# Tuning a minibinder against a YCII-related protein

The target is a YCII-related domain-containing protein from Actinomycetes.

Target sequence: MPQNEMKAKPDERHSGAQKVVFLCFTEPISLSPEEMRPHLDAHKAWLAEMERSSVLFLAGPMLDENYRFSGSGLFVLRADSMSEAASIADADPFHANGIRKYKLVPWQINEGSMEIKASLSDGKFRLV

Starting binder sequence: SSEEIDARLKKEIAEALKELEAAVKKLPKPPQKILDLVERVKNGELVDPDLAKDFEMMYIGAETPEEEEMVLAANFLWALASLYERRQQ

In silico complex, binder last:
Amino acid sequence: MPQNEMKAKPDERHSGAQKVVFLCFTEPISLSPEEMRPHLDAHKAWLAEMERSSVLFLAGPMLDENYRFSGSGLFVLRADSMSEAASIADADPFHANGIRKYKLVPWQINEGSMEIKASLSDGKFRLV
Amino acid sequence: SSEEIDARLKKEIAEALKELEAAVKKLPKPPQKILDLVERVKNGELVDPDLAKDFEMMYIGAETPEEEEMVLAANFLWALASLYERRQQ
């Protein structure tokens, strides 16, 4: 049916507007630094690759009401589906090795603004 | 008022700076990035916006309670300084 075929969902992968992303809430299973340390370098490499490939949209640690690290964090993932986002999250060495666990929530971006300051002399970009 | 908020932030920054300095003294070899943060805040200079990523990784990798305390104090100071700086823009 031609008309039903024309009702395809908007293409979210390369539209420039990231309407649906996946919130990956991650938290420690163990509070032991000794268990986390062997995987830290691999985790850093995974994060760098996710950022380089634009799979990682935003990331950061959760803070408590006194602005201290709580141990929990958030990765905001670009993916084409919940199952793809899960495959990406599973590949984090902390998740793969049972150091941390995660929960995924699809999130629709409907409002907001972003300003970027580019500094020609040092070649850096900042969100303002 | 805006002046009252800024005055409170300056006081909190000064207290957070003292806490970080105390935490740094407990370590024989504090990271240079932490020492640089201390100096920038002392001098009223803008903090490095890229440090937040370093502090998260340092927290994950901390081996001792003293290292953990230092990183928590550093991120707290950085966050307060960043909030104050944004208000001045």

All structures and binding changes here are computed predictions, not laboratory measurements.

## The binder's third and fourth helices

The first variant changes binder isoleucine 60 to lysine, in helix 3. The starting design, which serves as the parent, has no reliable placement on the target, so its contacts are unknown. Does binding get better or worse?

Prediction: Worse, most likely. The variant cannot be placed reliably either, so no contact explains the loss.

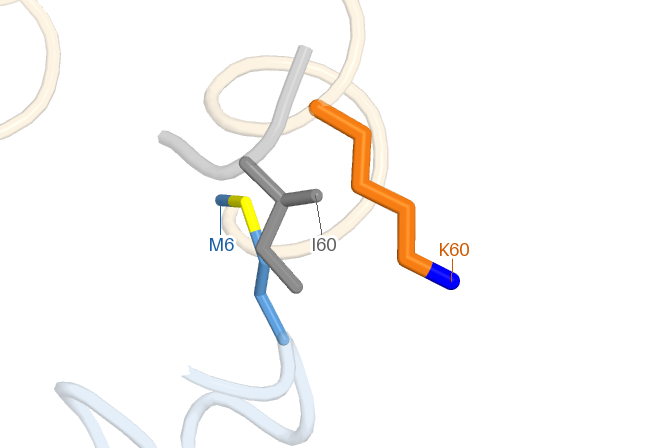
Isoleucine 60 to lysine near target Met6 (blue), with the old side chain gray, the new one orange and the parent overlaid on the variant's pose. Throughout, dashed lines are the polar contacts of just the one model drawn; the description keeps to bonds found in a majority of the models.

In helix 4, binder Asn75 likewise has no known partners. Which way does mutating asparagine 75 to isoleucine shift affinity?

Prediction: Downward; affinity likely drops. The docking stays uncertain, leaving the cause open.

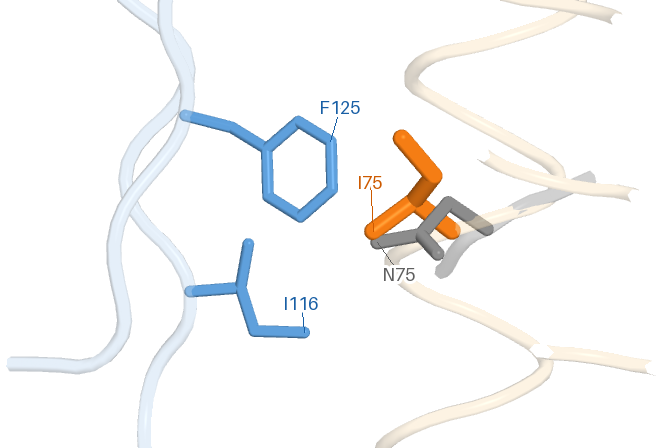
Asparagine 75 to isoleucine near target Ile116 and Phe125, with the parent overlaid on the variant's pose.

Back in helix 3, the contacts of binder Met57 are also undefined. What is the expected outcome of changing methionine 57 to phenylalanine?

Prediction: Probably much improved binding. The binder now docks in a defined way, with Phe57 against Lys44 and Leu47 of a target helix. A rigid ring suits leucine and the hydrocarbon stem of lysine, and may settle an interface that is otherwise poorly anchored. This variant becomes the parent.

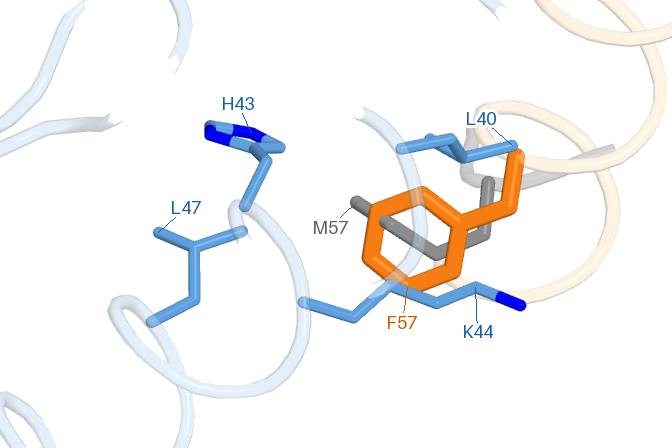
Methionine 57 to phenylalanine, with target Leu40, His43, Lys44 and Leu47.

## Around target Tyr67 and the binder's C-terminus

Binder Leu83, in helix 4, rests against Tyr67 in a target loop. Does binding to the target get worse or better with the leucine 83 to alanine variant?

Prediction: Worse, most likely. Alanine keeps no lasting contact, probably because it is too short to reach the ring. Elsewhere, the binder gains contacts with target Phe94 and Arg126, but its Glu56 leaves target Phe69, and hydrogen bonds to target Arg37 and the Tyr67 backbone disappear.

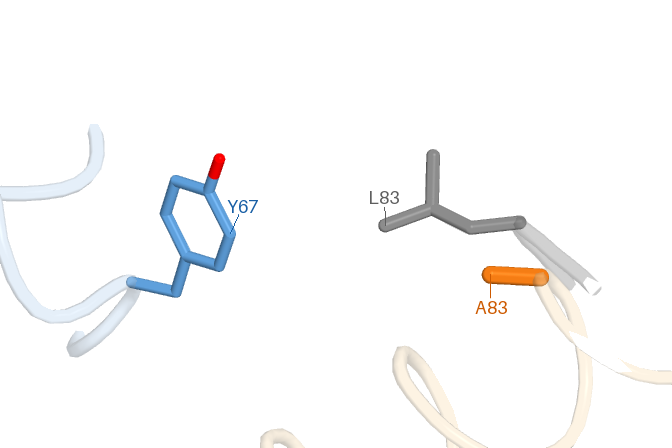
Leucine 83 to alanine, with target Tyr67.

Neither Arg86, late in binder helix 4, nor the terminal Gln89 consistently touches the target. Which way does affinity move on changing arginine 86 to glutamine and glutamine 89 to tryptophan?

Prediction: Downward; affinity likely drops. Binder Trp89 does reach target Arg126 and Val128, while Gln86 stays free. These contacts do not explain the decline, and neither mutation can be blamed alone.

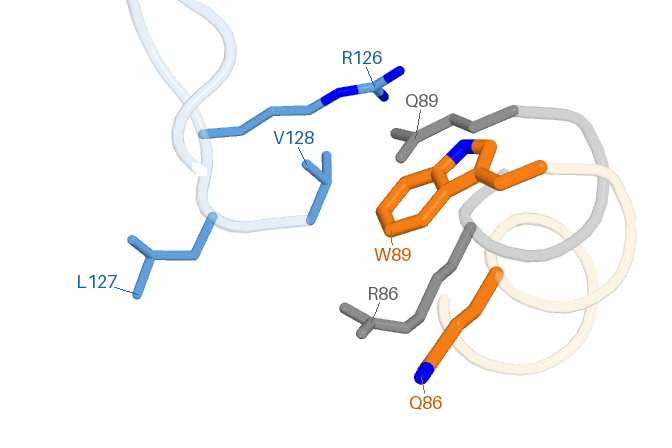
Arginine 86 to glutamine and glutamine 89 to tryptophan, with target Arg126, Leu127 and Val128.

Binder Phe76, in helix 4, also leans on target Tyr67. What should we expect from changing phenylalanine 76 to arginine?

Prediction: Probably improved binding. Arg76 hydrogen-bonds to the backbone of target Asn66 and lies against target Arg68, despite their shared positive charge. Binder Glu19 gains a salt bridge to that same Arg68, and binder Phe55 meets target Phe69. A long hydrogen-bond donor seems to suit this loop's backbone, and the glutamate may offset the repulsion. This variant becomes the parent.

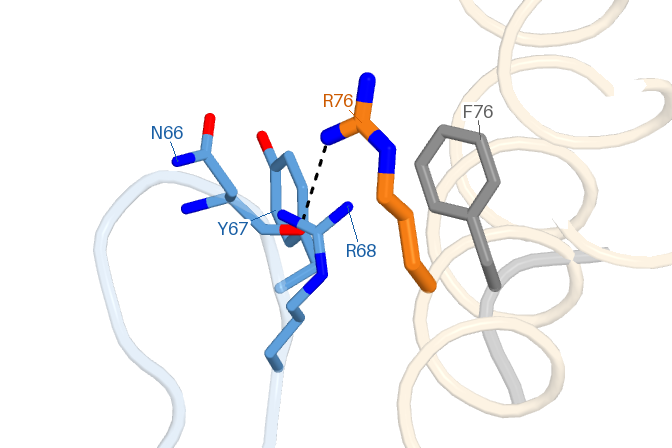
Phenylalanine 76 to arginine, with target Asn66, Tyr67 and Arg68.

## The target's helices and Phe69

Binder Lys53, in helix 3, only grazes target Glu51. Is binding better or worse after changing lysine 53 to asparagine?

Prediction: Worse, most likely. Asn53 finds no stable partner on the target. Opposite charges attract even without close packing, so the lysine may contribute more than its light touch suggests.

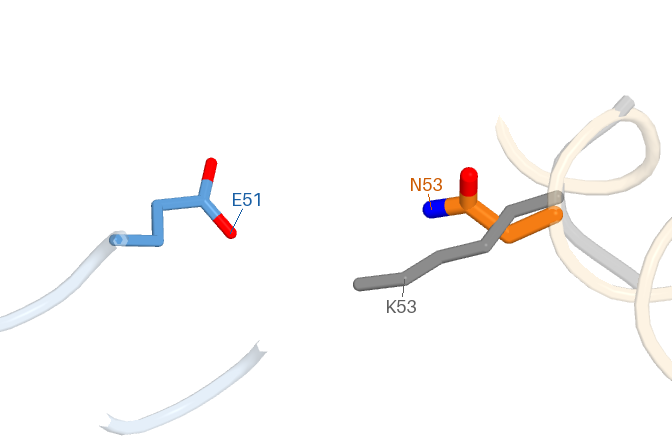
Lysine 53 to asparagine, with target Glu51.

Binder Ile60 sits against Met36, Leu40 and Phe94 on the target's helices, while binder Leu72, in helix 4, meets target Arg68 and Phe69. In which direction does affinity shift with isoleucine 60 to methionine plus leucine 72 to glutamine?

Prediction: Upward; affinity likely rises. Met60 keeps target Leu40 and Phe94 but releases Met36. Gln72 retains both neighbours and adds a hydrogen bond to the target's Phe69 backbone. That bond may help, as may methionine's flexibility, but their effects cannot be separated. Both mutations pass into the new parent.

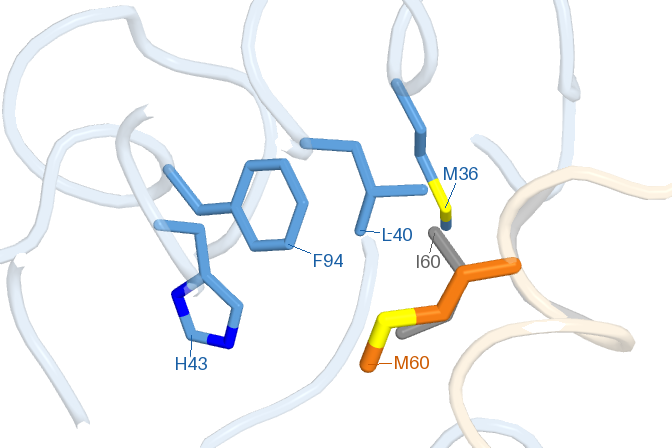
Isoleucine 60 to methionine, with target Met36, Leu40, His43 and Phe94.

Binder Ala62, in the loop after helix 3, brushes target Pro33 and Arg37. What is the likely result of changing alanine 62 to aspartate?

Prediction: Probably greatly diminished binding. Asp62 only skims target Pro33 and forms no salt bridge with Arg37. A larger, charged group may disturb the binder's loop, though such faint contacts do not account for the size of the loss.

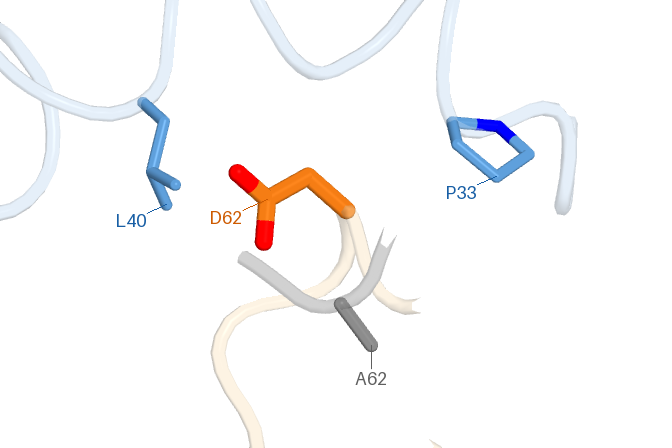
Alanine 62 to aspartate near target Pro33 and Leu40, with the parent overlaid on the variant's pose.

In the current parent, binder Asn75 hydrogen-bonds to the target's Tyr67 backbone and touches its Phe69. Does changing asparagine 75 to glutamine strengthen or weaken binding?

Prediction: Most likely neither. Gln75 preserves both interactions and reaches target Leu63, while binder Arg76 settles against target Arg68. Either amide apparently supplies the hydrogen bond, and the extra packing brings no clear benefit. The parent keeps asparagine.

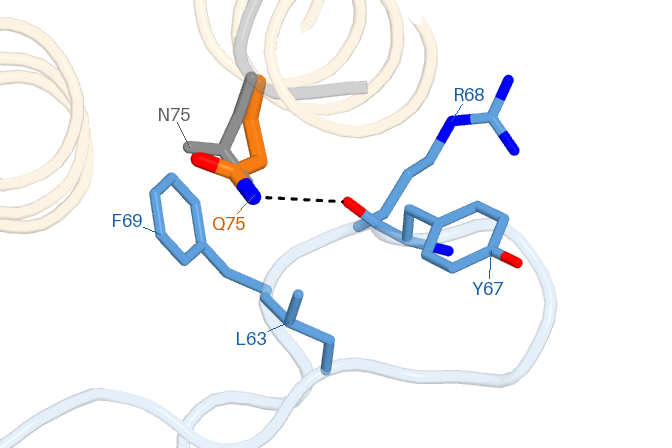
Asparagine 75 to glutamine, with target Leu63, Tyr67, Arg68 and Phe69.

## The target's Lys44 patch and Asn66 loop

Binder Phe57 still covers target Lys44 and Leu47. Which way does changing phenylalanine 57 to glutamine move affinity?

Prediction: Neither direction; affinity is likely about the same. Gln57 holds target Lys44 but loses Leu47. The ring that helped earlier seems dispensable here, perhaps because the mutations adopted since then steady the interface. The parent retains Phe57.

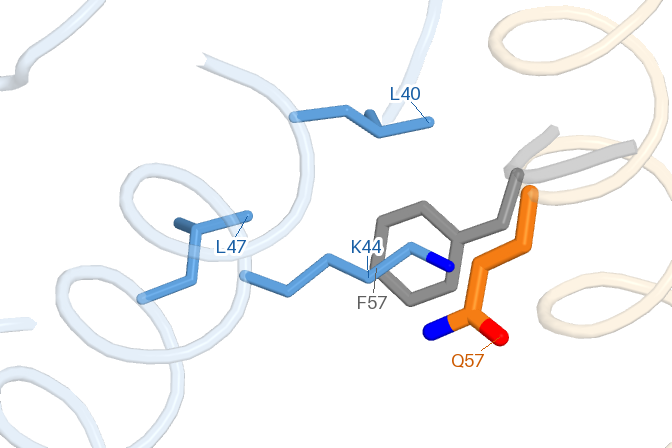
Phenylalanine 57 to glutamine, with target Leu40, Lys44 and Leu47.

Binder Glu56 lies against Pro61, in a target strand, and target Phe69; its neighbour Phe57 meets target Lys44 and Leu47. What is the expected outcome of glutamate 56 to threonine together with phenylalanine 57 to leucine?

Prediction: Probably unchanged binding. Thr56 keeps both partners, while Leu57 touches only target Lys44. This suggests that packing matters more than charge at position 56. Neither mutation is kept.

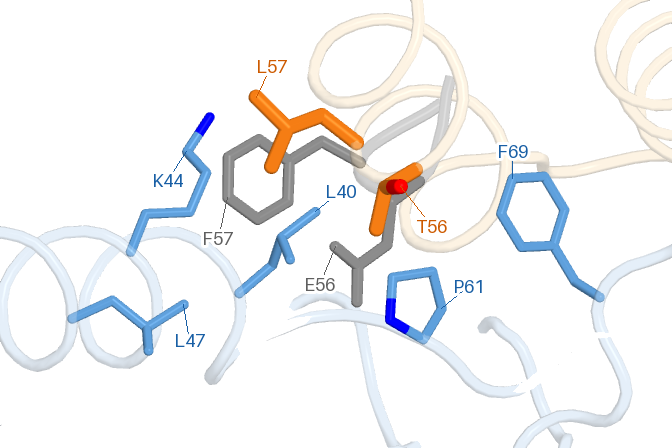
Glutamate 56 to threonine and phenylalanine 57 to leucine, with target Lys44, Leu47, Pro61 and Phe69.

Binder Arg76 donates a hydrogen bond to the target's Asn66 backbone, close to the positive target Arg68. Does binding get better or worse with arginine 76 to isoleucine?

Prediction: Much worse, most likely. Ile76 loses hold of the target, and the binder shifts position. Like the original phenylalanine, this side chain cannot form the hydrogen bond, which appears to outweigh any relief from charge repulsion.

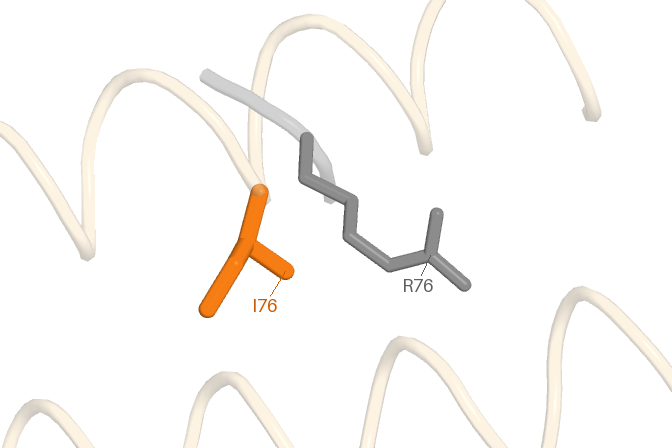
Arginine 76 to isoleucine, with the parent overlaid on the variant's pose and no target residue near enough to draw.

Return to binder Phe57, against target Lys44 and Leu47. How does changing phenylalanine 57 to glutamate shift affinity?

Prediction: In neither direction; affinity likely holds. Glu57 touches target Lys44 without forming a salt bridge, and gives up Leu47. Binder Met60 also loses target Phe94. The remaining anchors presumably suffice, and the parent stays as it is.

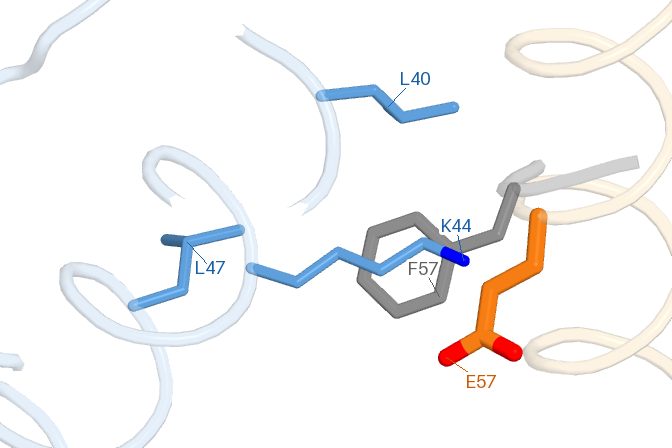
Phenylalanine 57 to glutamate, with target Leu40, Lys44 and Leu47.

Binder Glu56 spans target Pro61 and Phe69, and binder Ala79, in helix 4, nestles against target Tyr67. What should we expect from glutamate 56 to aspartate plus alanine 79 to arginine?

Prediction: Probably sharply diminished binding. Asp56 keeps target Pro61 but loses Phe69. Arg79 contacts target Leu63 and Tyr67, while binder Arg76 loses its bond to the target's Asn66 backbone. Lost packing at 56, crowding at 79, or both could be responsible.

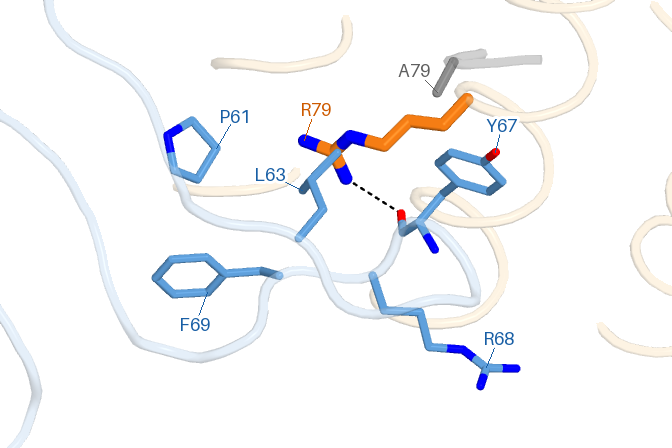
Alanine 79 to arginine, with target Pro61, Leu63, Tyr67, Arg68 and Phe69.

Binder Ala14, in helix 1, has no regular target partner, whereas Phe57 rests on target Lys44 and Leu47. Is binding better or worse with alanine 14 to aspartate and phenylalanine 57 to methionine?

Prediction: Most likely neither. Asp14 stays out of contact, and Met57 touches target Lys44. Even the starting residue now seems adequate at 57, suggesting that a mutation's value depends on the rest of the interface. The parent is retained.

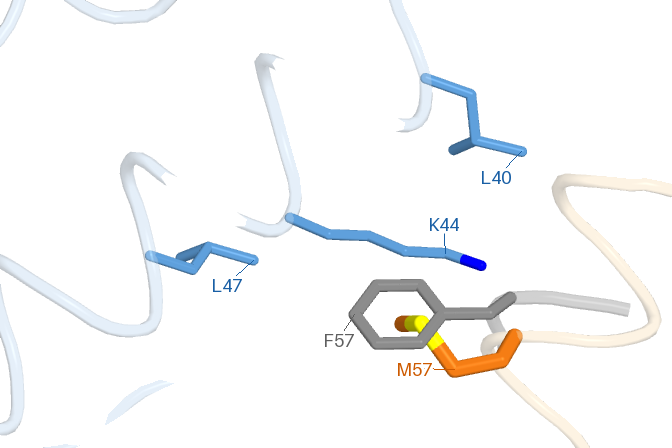
Phenylalanine 57 to methionine, with target Leu40, Lys44 and Leu47.

## The whole interface

The best design combines methionine 57 to phenylalanine, isoleucine 60 to methionine, leucine 72 to glutamine and phenylalanine 76 to arginine. Its interface is modelled with confidence, and it is predicted to bind far better than the start.

Final binder sequence: SSEEIDARLKKEIAEALKELEAAVKKLPKPPQKILDLVERVKNGELVDPDLAKDFEFMYMGAETPEEEEMVQAANRLWALASLYERRQQ

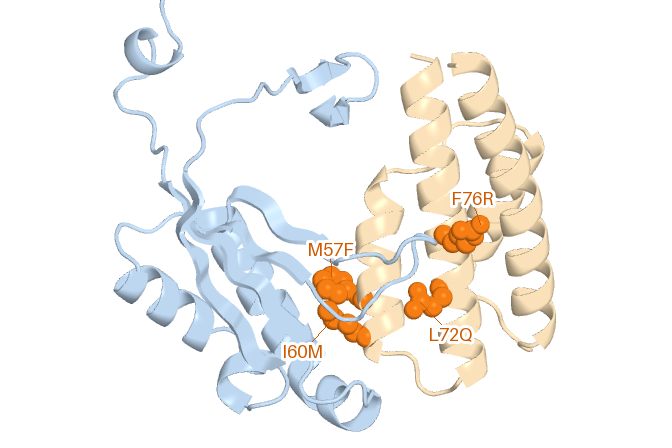
The final complex, with the target pale blue, the binder pale orange and the mutated side chains as orange spheres.

The predictions favor a binder that grips the target's loop from Asn66 to Phe69 through both its backbone and its rings. Arginine at binder position 76, either amide at 75 and glutamine at 72 supply hydrogen bonds to that backbone, while binder Glu19 pairs with target Arg68. Binder Ala79, Leu80 and Leu83 give target Tyr67 a nonpolar seat. Binder Phe55, Glu56 and Tyr59 gather around target Phe69, with threonine apparently acceptable at 56.

On the target's helices, the favored design sets a hydrophobic Met60 against target Leu40 and Phe94, rests Glu63 on target Arg37 and keeps Lys53 near target Glu51. Phenylalanine at binder position 57 greatly helps the starting design's predicted binding, but several side chains serve once the other mutations are present.

The predictions argue against isoleucine at binder positions 75 or 76, lysine at 60, aspartate at 62, asparagine at 53 and alanine at 83. They also disfavor pairing Asp56 with Arg79, or Gln86 with Trp89, even though both pairs make new contacts.